Engineer: The target is a cyanophycin synthase-like N-terminal domain-containing protein from unclassified Armatimonadota.

Target sequence: MVGKLKVVEILFCSSNRVKLVIEMPDPNCYSTKHAPHIPKLLFKLFPHLARHRCENDSGLSFRKECRSTEIPHLFEHLIIELQGQAQRSGVLKGETQWNWRVDPKGRFHVYVDYQNEILVLGAIRVAEQIIQALDNRGIEHIDVAAEIEQLRKLVEIGSHLQNLSPNAREHQEKPCKEANLRPVGA

Starting nanobody, numbered sequentially: QVQLVESGGGLVQAGGSLRLSCAASERTDDFAAMGWFRQAPGKEREFVAAIGMSPDKTDYADSVKGRFTISRDNNKNTISLQMNSLKPEDTAVYYCAAQDIGRGLRREEYYDHWGQGTQVTVSS

Modelled complex:
């Protein structure tokens, strides 16, 4: 059911942040409220995921947040966790937004920090596989440890490419900042 | 143009109860969230309670948790705040607010539409 999450667009942004456009065609699948087994399974696979903090300022641990949260929000945190399992990094942040007054229902925007472009693309793919397999028959066929090891290999490849300084104008960065720029302290 | 109209405020003795309602000009389930904020004289406006796109997704300020209950009415276009065990410290203007873009529930800058407020006064 939740495996119907689709990543329909990936945009790299100037602030080391990637934007994912997500579509979920089934409104009965938007929330963990009716699928509590999904976060339970993920927390068994990734115990550290349950201790994430949400940038939404609610103050809840991610375990408590997942009692009722959006599946794309869970996807956001999974991408962050997979990057952390593959490469030691500083604090990576993310945000999940939607606006169905202007976008079609079921469209979500997921923002995730990255330090390694190849790694975040790999993490997105692995996270998508895991979310799609979160029924009883699919998840048993994913070797999570092997997927994480493959992500670690992507980090090694990315490091070598950095040293060679591939300079391409093939991928121009686009602004991802949808922040309401309100003066702070003004 | 979204309009939010609060009702149900008034004067009540400490220990009493009030129920606030907020009527929206559009369906409440078209918003990502709706909530209540309050502002006492000389203080900054503060978060009280909110309800997200799932009715069981609720959040409360620590100062009101266990005493206040936010709910969405069966009439689709209203939310309510049941306030029990009221204290003089709850005296404030209470504002209904609605959020277009789903994100966090507590920050007032996340809310795009605001009512004019209704006064709640709790006498000791």
């Amino acid at each position: 059911m939740v495996g119907k999450l689709k990543v329909v667009e990936i945009l790299f942004c100037s602030s080391n942040r990637v934007k994912l456009v997500i579509e979920m065609p089934d409104p009965n699948c938007y929330s963990t409220k009716h699928a509590p087994h999904i976060p339970k399974l993920l927390f068994k696979l990734f115990p550290h995921l349950a201790r994430h903090r949400c940038e939404n300022d609610s103050g809840l641990s991610f375990r408590k947040e997942c009692r009722s949260t959006e599946i794309p929000h869970l996807f956001e945190h999974l991408i962050i966790e997979l990057q952390g399992q593959a490469q030691r990094s500083g604090v990576l942040k993310g945000e999940t937004q939607w606006n169905w007054r202007v976008d079609p229902k079921g469209r979500f925007h997921v923002y995730v920090d990255y330090q390694n472009e190849i790694l975040v693309l790999g993490a997105i793919r692995v996270a998508e596989q895991i979310i799609q397999a979160l029924d009883n028959r699919g998840i048993e066929h994913i070797d999570v440890a092997a997927e994480i090891e493959q992500l670690r290999k992507l980090v090694e490849i990315g490091s070598h490419l950095q040293n060679l300084s591939p300079n391409a104008r093939e991928h121009q960065e686009k602004p991802c900042k949808e922040a309401n720029l309100r003066p702070v302290g003004a | 143009q979204v309009q939010l109209v609060e009702s149900g405020g008034g004067l009540v003795q400490a220990g009493g109860s009030l129920r606030l309602s907020c009527a929206a000009s559009e369906r409440t389930d078209d918003f990502a969230a709706m909530g209540w904020f309050r502002q006492a004289p000389g203080k900054e406006r503060e978060f009280v309670a909110a309800i997200g796109m799932s009715p069981d997704k609720t959040d409360y300020a620590d100062s009101v948790k266990g005493r206040f209950t936010i709910s969405r009415d069966n009439n689709k276009n209203t939310i309510s705040l049941q306030m029990n065990s009221l204290k003089p410290e709850d005296t404030a203007v209470y504002y209904c607010a609605a959020q277009d873009i789903g994100r966090g529930l507590r920050r007032e800058e996340y809310y795009d539409h605001w009512g004019q407020g209704t006064q709640v006064t709790v006498s000791s």

Analyst: All structures and binding outcomes here are computed, not measured.

Engineer: The first variant changes nanobody Phe31 to Trp, in CDR1, where Phe rests against target Arg101. Is predicted binding tighter, looser or the same?

Analyst: The same, so the starting design remains the reference. Trp also rests against Arg101, and the larger ring apparently adds little.

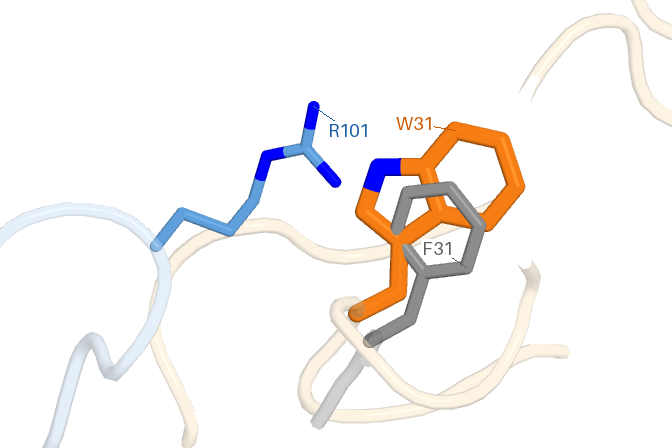
Phe31 to Trp beside target Arg101, with old side chains gray, new ones orange and target residues blue. Throughout, dashed lines are the polar contacts of just the one model drawn; a bond that most other predictions lack is treated as absent in the text.

Engineer: Ser54 to His and Pro55 to Ile change CDR2 residues with no consistent target contact. Would predicted binding differ?

Analyst: Yes, it is stronger, and this becomes the reference. His54 meets target Trp100, while Ile55 nestles among target Tyr30, Glu70, Trp98, Trp100 and Phe108. Covering this aromatic patch probably helps, though neither mutation is tested alone.

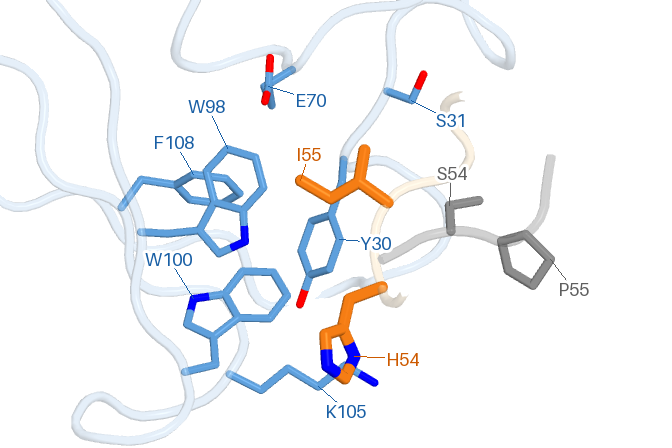
Ser54 to His and Pro55 to Ile near target Tyr30, Trp98, Trp100 and Phe108, with the old binder overlaid on the new pose.

Engineer: Next come Glu26 to Gln, Arg103 to Lys and Tyr110 to Arg. Glu26 and Arg103 form salt bridges with target Arg101 and Glu95 respectively, and Tyr110 hydrogen-bonds to target Glu55's backbone. Improvement or liability?

Analyst: A predicted liability, so the reference stays. All three replacements only graze the target. Losing those polar links is a plausible cause, and even the positively charged Lys fails to keep the Glu95 bridge.

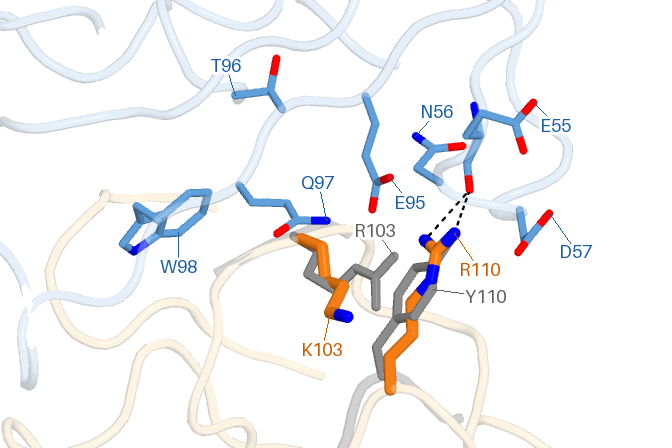
Arg103 to Lys and Tyr110 to Arg near target Glu55, Asn56 and Glu95.

Engineer: Consider Asp56 to Leu, Asp100 to Pro and Ile101 to Tyr. Asp56 bonds with target Ser31, Lys33, His34 and Ser68, Asp100 pairs with target Arg101, and Ile101 lies against target Gln97 and Asn99. Is this an improvement?

Analyst: No, a large predicted regression, and it is dropped. Leu56 and Pro100 make only faint contact, and Tyr101 keeps just Asn99. Removing acids that face basic target residues probably costs binding, but the blame can't be divided.

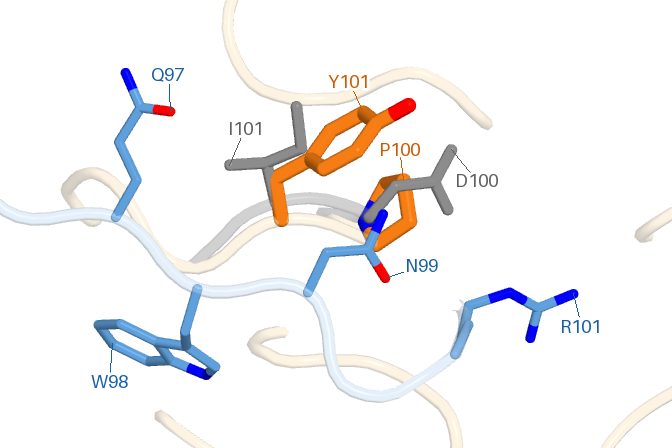
Asp100 to Pro and Ile101 to Tyr beside target Gln97, Asn99 and Arg101.

Engineer: Does Phe31 to Ile, replacing the ring against target Arg101, hurt binding?

Analyst: No, it is predicted to help, and becomes the reference. Ile31 has no lasting contact. Nanobody Asp30 now meets Arg101 and Thr58 makes a backbone hydrogen bond to target Ser68, while Glu26 loses its salt bridge. The loops may settle better, but the contacts don't clearly explain the gain.

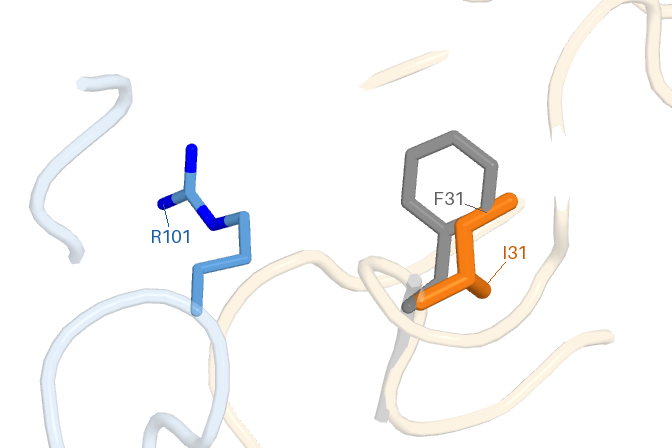
Phe31 to Ile beside target Arg101.

Engineer: Now Gly52 to Thr, Asp59 to Val and Tyr110 to His. Gly52 has no regular contact, Asp59 sits near target Glu65, and Tyr110 now only brushes target Glu55 and Glu95. What's the verdict?

Analyst: Tighter in the prediction, so all three carry forward. The pose shifts: Thr52 meets target Trp98, His54 hydrogen-bonds to target Glu70, and Glu26 regains its bridge, while Ile55 leaves target Trp98, Trp100 and Phe108. Val59 and His110 have no persistent contacts. Relieving repulsion between Asp59 and Glu65 may contribute alongside the new packing.

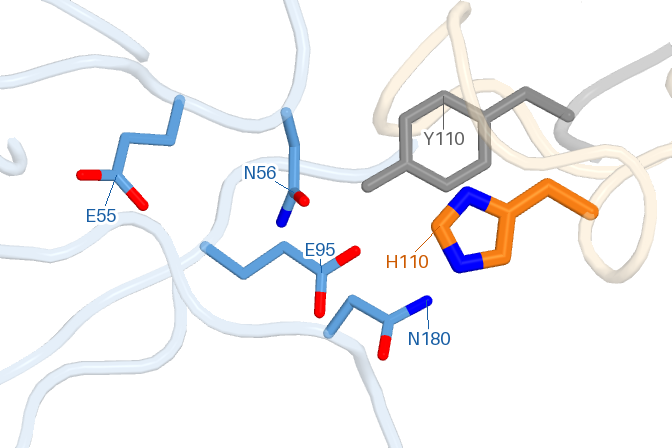
Tyr110 to His near target Glu55 and Glu95.

Engineer: Take Asp30 to Tyr, Ile31 to Val and His54 to Tyr. Asp30 contacts target Arg101, Ile31 skims it, and His54 touches target Glu70, Trp98, Trp100 and Phe108. Would these bind any differently?

Analyst: Essentially no differently, as modelled, so the reference holds. In a shifted pose, Tyr30 engages target Trp100 and Arg101, Val31 has no regular contact, and Tyr54 keeps only Trp100. Ile55 returns to the aromatics, but Glu26 and Asp29 lose salt bridges. Gains and losses seem to cancel.

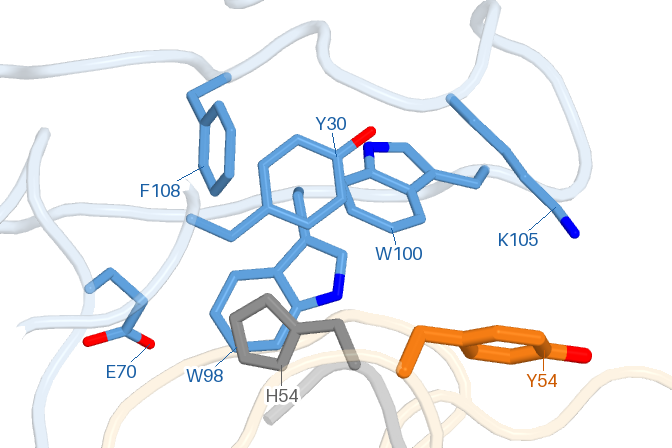
His54 to Tyr among target Glu70, Trp98, Trp100 and Phe108.

Engineer: Arg107, in CDR3, only grazes target Asn56. Is Arg107 to Ser a help or a liability?

Analyst: Neither; it is predicted to be neutral and isn't kept. Ser grazes Asn56 too, suggesting this side chain contributes little.

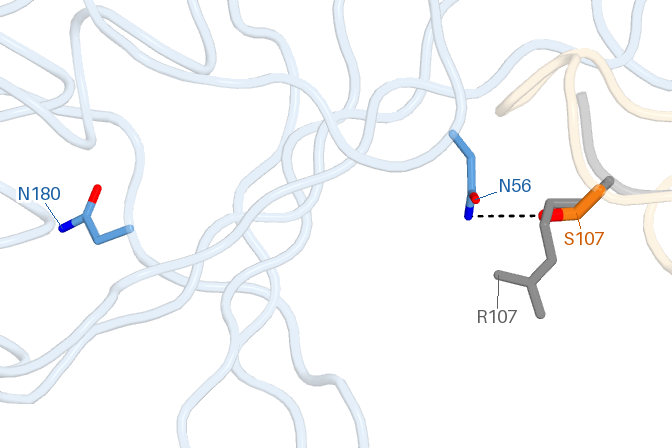
Arg107 to Ser near target Asn56 and Asn180.

Engineer: What about Asp29 to Trp, Ile101 to Tyr and Gly104 to Asn? Asp29 pairs with target Lys105, Ile101 contacts target Gln97 and Asn99, and Gly104 skims target Asn56 and Glu95. Is that an improvement?

Analyst: No, predicted binding falls sharply, and the reference stays. Trp29 leans on target Arg101 and Asn104 hydrogen-bonds to the backbone of target Glu55 and Asn56, but the Asp29 and Glu26 bridges vanish. Tyr101 again loses Gln97. It appears in two poor variants, making it suspect without isolating it.

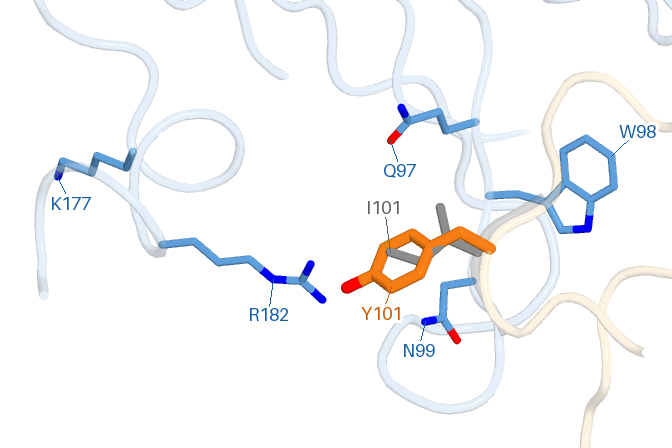
Ile101 to Tyr beside target Gln97, Trp98 and Asn99.

Engineer: Next are Ala32 to Gly, Ile55 to Leu and His110 to Arg. Ala32 touches target Trp98, Ile55 fits against target Tyr30, Ser31, Thr69 and Glu70, and His110 has no consistent partner. Do they hurt?

Analyst: Yes, predicted binding suffers badly, so none is kept. The variant has no reliable placement on the target, so contacts can't explain the loss.

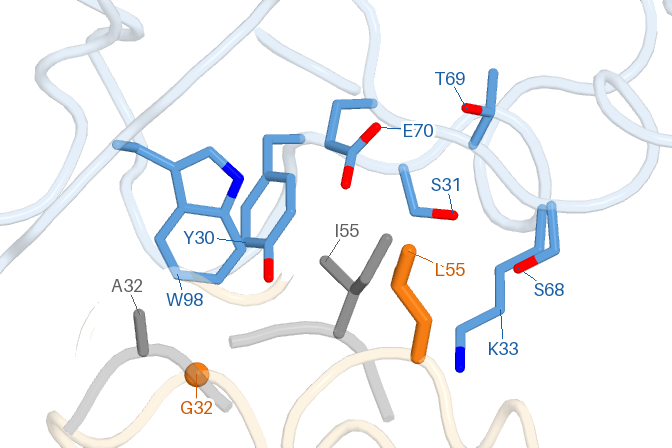
Ala32 to Gly and Ile55 to Leu near target Tyr30, Glu70 and Trp98.

Engineer: Now Ile55 to Leu, at that same site, comes with Lys57 to Arg. Lys57 pairs with target Glu65. Tighter, looser or the same?

Analyst: Much looser, by prediction, and the reference stands. Arg57 bridges target Glu65 and Glu70, but Leu55 loses target Thr69. His54's hydrogen bond to Glu70 also goes, as do the Glu26 and Asp29 bridges. Ile's branching may fit better, or Arg may compete with His54 for Glu70.

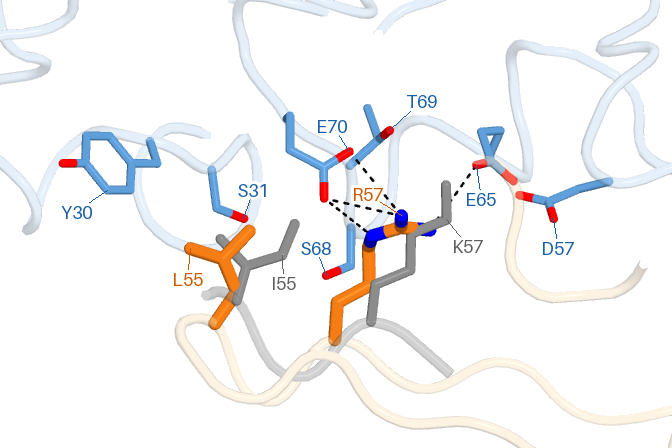
Ile55 to Leu and Lys57 to Arg near target Glu65, Thr69 and Glu70.

Engineer: Would Gly102 to Arg with Arg106 to Pro change binding? Gly102 makes a backbone-to-backbone hydrogen bond with target Trp98, and Arg106 lies along target Asn56, Asp57 and Ser58.

Analyst: Yes, expected binding is far weaker, and both are discarded. No dependable pose emerges. Arg might crowd the close backbone pairing, or Pro might distort CDR3, but both are conjecture.

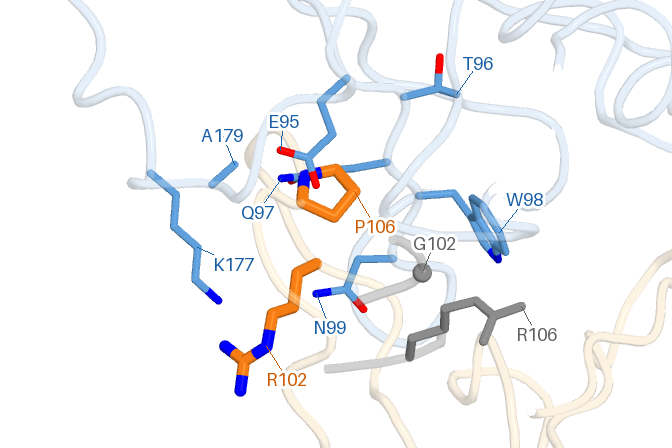
Gly102 to Arg and Arg106 to Pro near target Glu95 through Asn99, with the variant overlaid on the earlier pose.

Engineer: Then Asp30 to Glu and Arg103 to Ala. Asp30 touches target Arg101, while Arg103 bridges target Glu95 and contacts target Ala179. Improvement or liability?

Analyst: A predicted liability, so the reference is unchanged. Glu30 makes a backbone hydrogen bond to Arg101, but Ala103 only skims its neighbors. As with Lys at 103, the Glu95 bridge disappears, a likely cause.

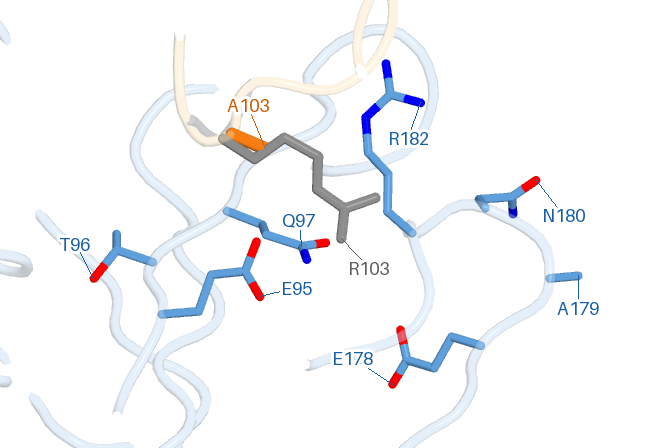
Arg103 to Ala near target Glu95 and Ala179.

Engineer: Consider Ile55 to Phe, Val59 to Thr and Arg103 to Pro. Ile55 sits by target Tyr30, Ser31, Thr69 and Glu70, Val59 has no regular partner, and Arg103 pairs with target Glu95. Is this variant better?

Analyst: No, it is a large predicted regression and is set aside. The pose moves, with Phe55 on target Trp98, Pro103 on target Gln97, and Thr59 still unengaged. Thr52 loses Trp98 and His54 loses target Glu70. Disturbing both CDR2's fit and the Glu95 bridge probably explains it.

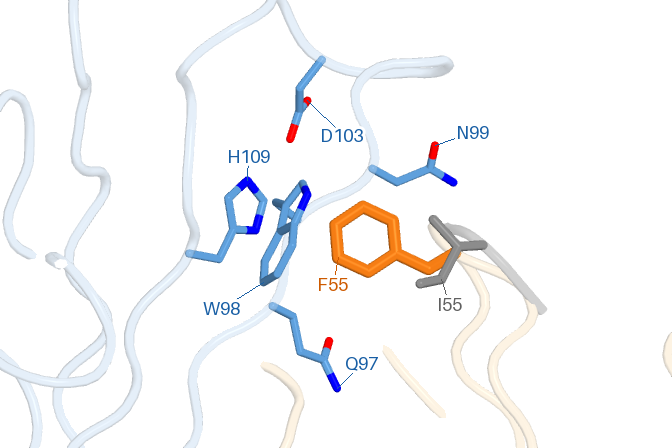
Ile55 to Phe near target Gln97, Trp98 and Asn99, with the old binder overlaid on the new pose.

Engineer: Does Ala32 to Gly with Asp56 to Ala hurt? Ala32 touches target Trp98, and Asp56 by now has no lasting contact.

Analyst: No, predicted binding is essentially unchanged, and the reference stays. Gly32 only brushes Trp98, and Ala56 stays unengaged. This suggests Gly32 alone doesn't account for the earlier loss with Leu55 and Arg110.

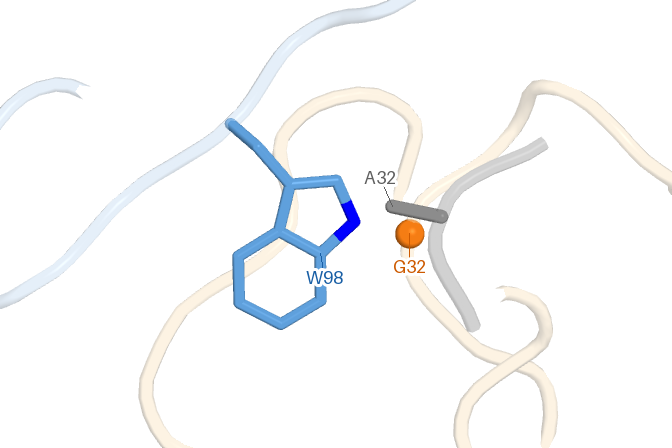
Ala32 to Gly beside target Trp98.

Engineer: Which design is best overall?

Analyst: The one carrying Phe31 to Ile, Gly52 to Thr, Ser54 to His, Pro55 to Ile, Asp59 to Val and Tyr110 to His. It is predicted to bind far better than the start, with a confidently modelled interface.

Final sequence: QVQLVESGGGLVQAGGSLRLSCAASERTDDIAAMGWFRQAPGKEREFVAAITMHIDKTVYADSVKGRFTISRDNNKNTISLQMNSLKPEDTAVYYCAAQDIGRGLRREEHYDHWGQGTQVTVSS

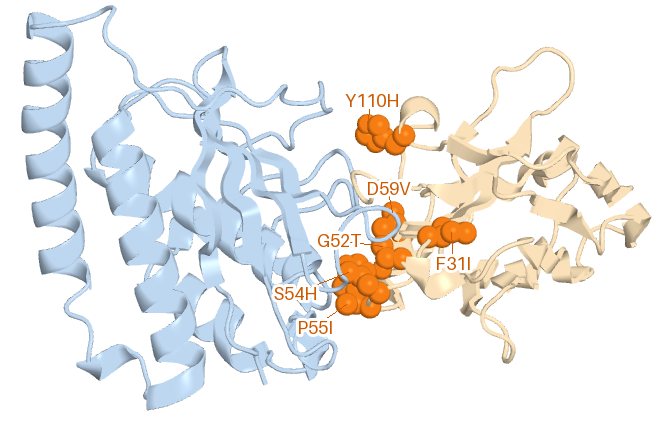
The final complex, with the target pale blue, the binder pale orange and mutated side chains as orange spheres.

Engineer: What does this target want from a binder?

Analyst: The predictions favor covering its aromatic patch with moderately sized CDR2 side chains: Thr52 on target Trp98, His54 against target Trp100 and Phe108 while bonding to Glu70, and branched Ile55 beside target Tyr30 and Thr69. In CDR3, they favor Ile101 against target Gln97 and Asn99, Gly102 pairing with Trp98's backbone, and Arg106 along target Asn56 to Ser58.

Around that core, they favor complementary charges: Glu26 and Asp100 for target Arg101, Asp29 for target Lys105, Lys57 for target Glu65, and Arg103 for target Glu95. Nanobody positions 32, 56 and 107 tolerate smaller residues in the final pose.

They disfavor an acid at 59, Leu or Phe at 55, Tyr at 101, replacing Arg103, and prolines at the CDR3 contacts tried, though all of those lessons come from combined mutations.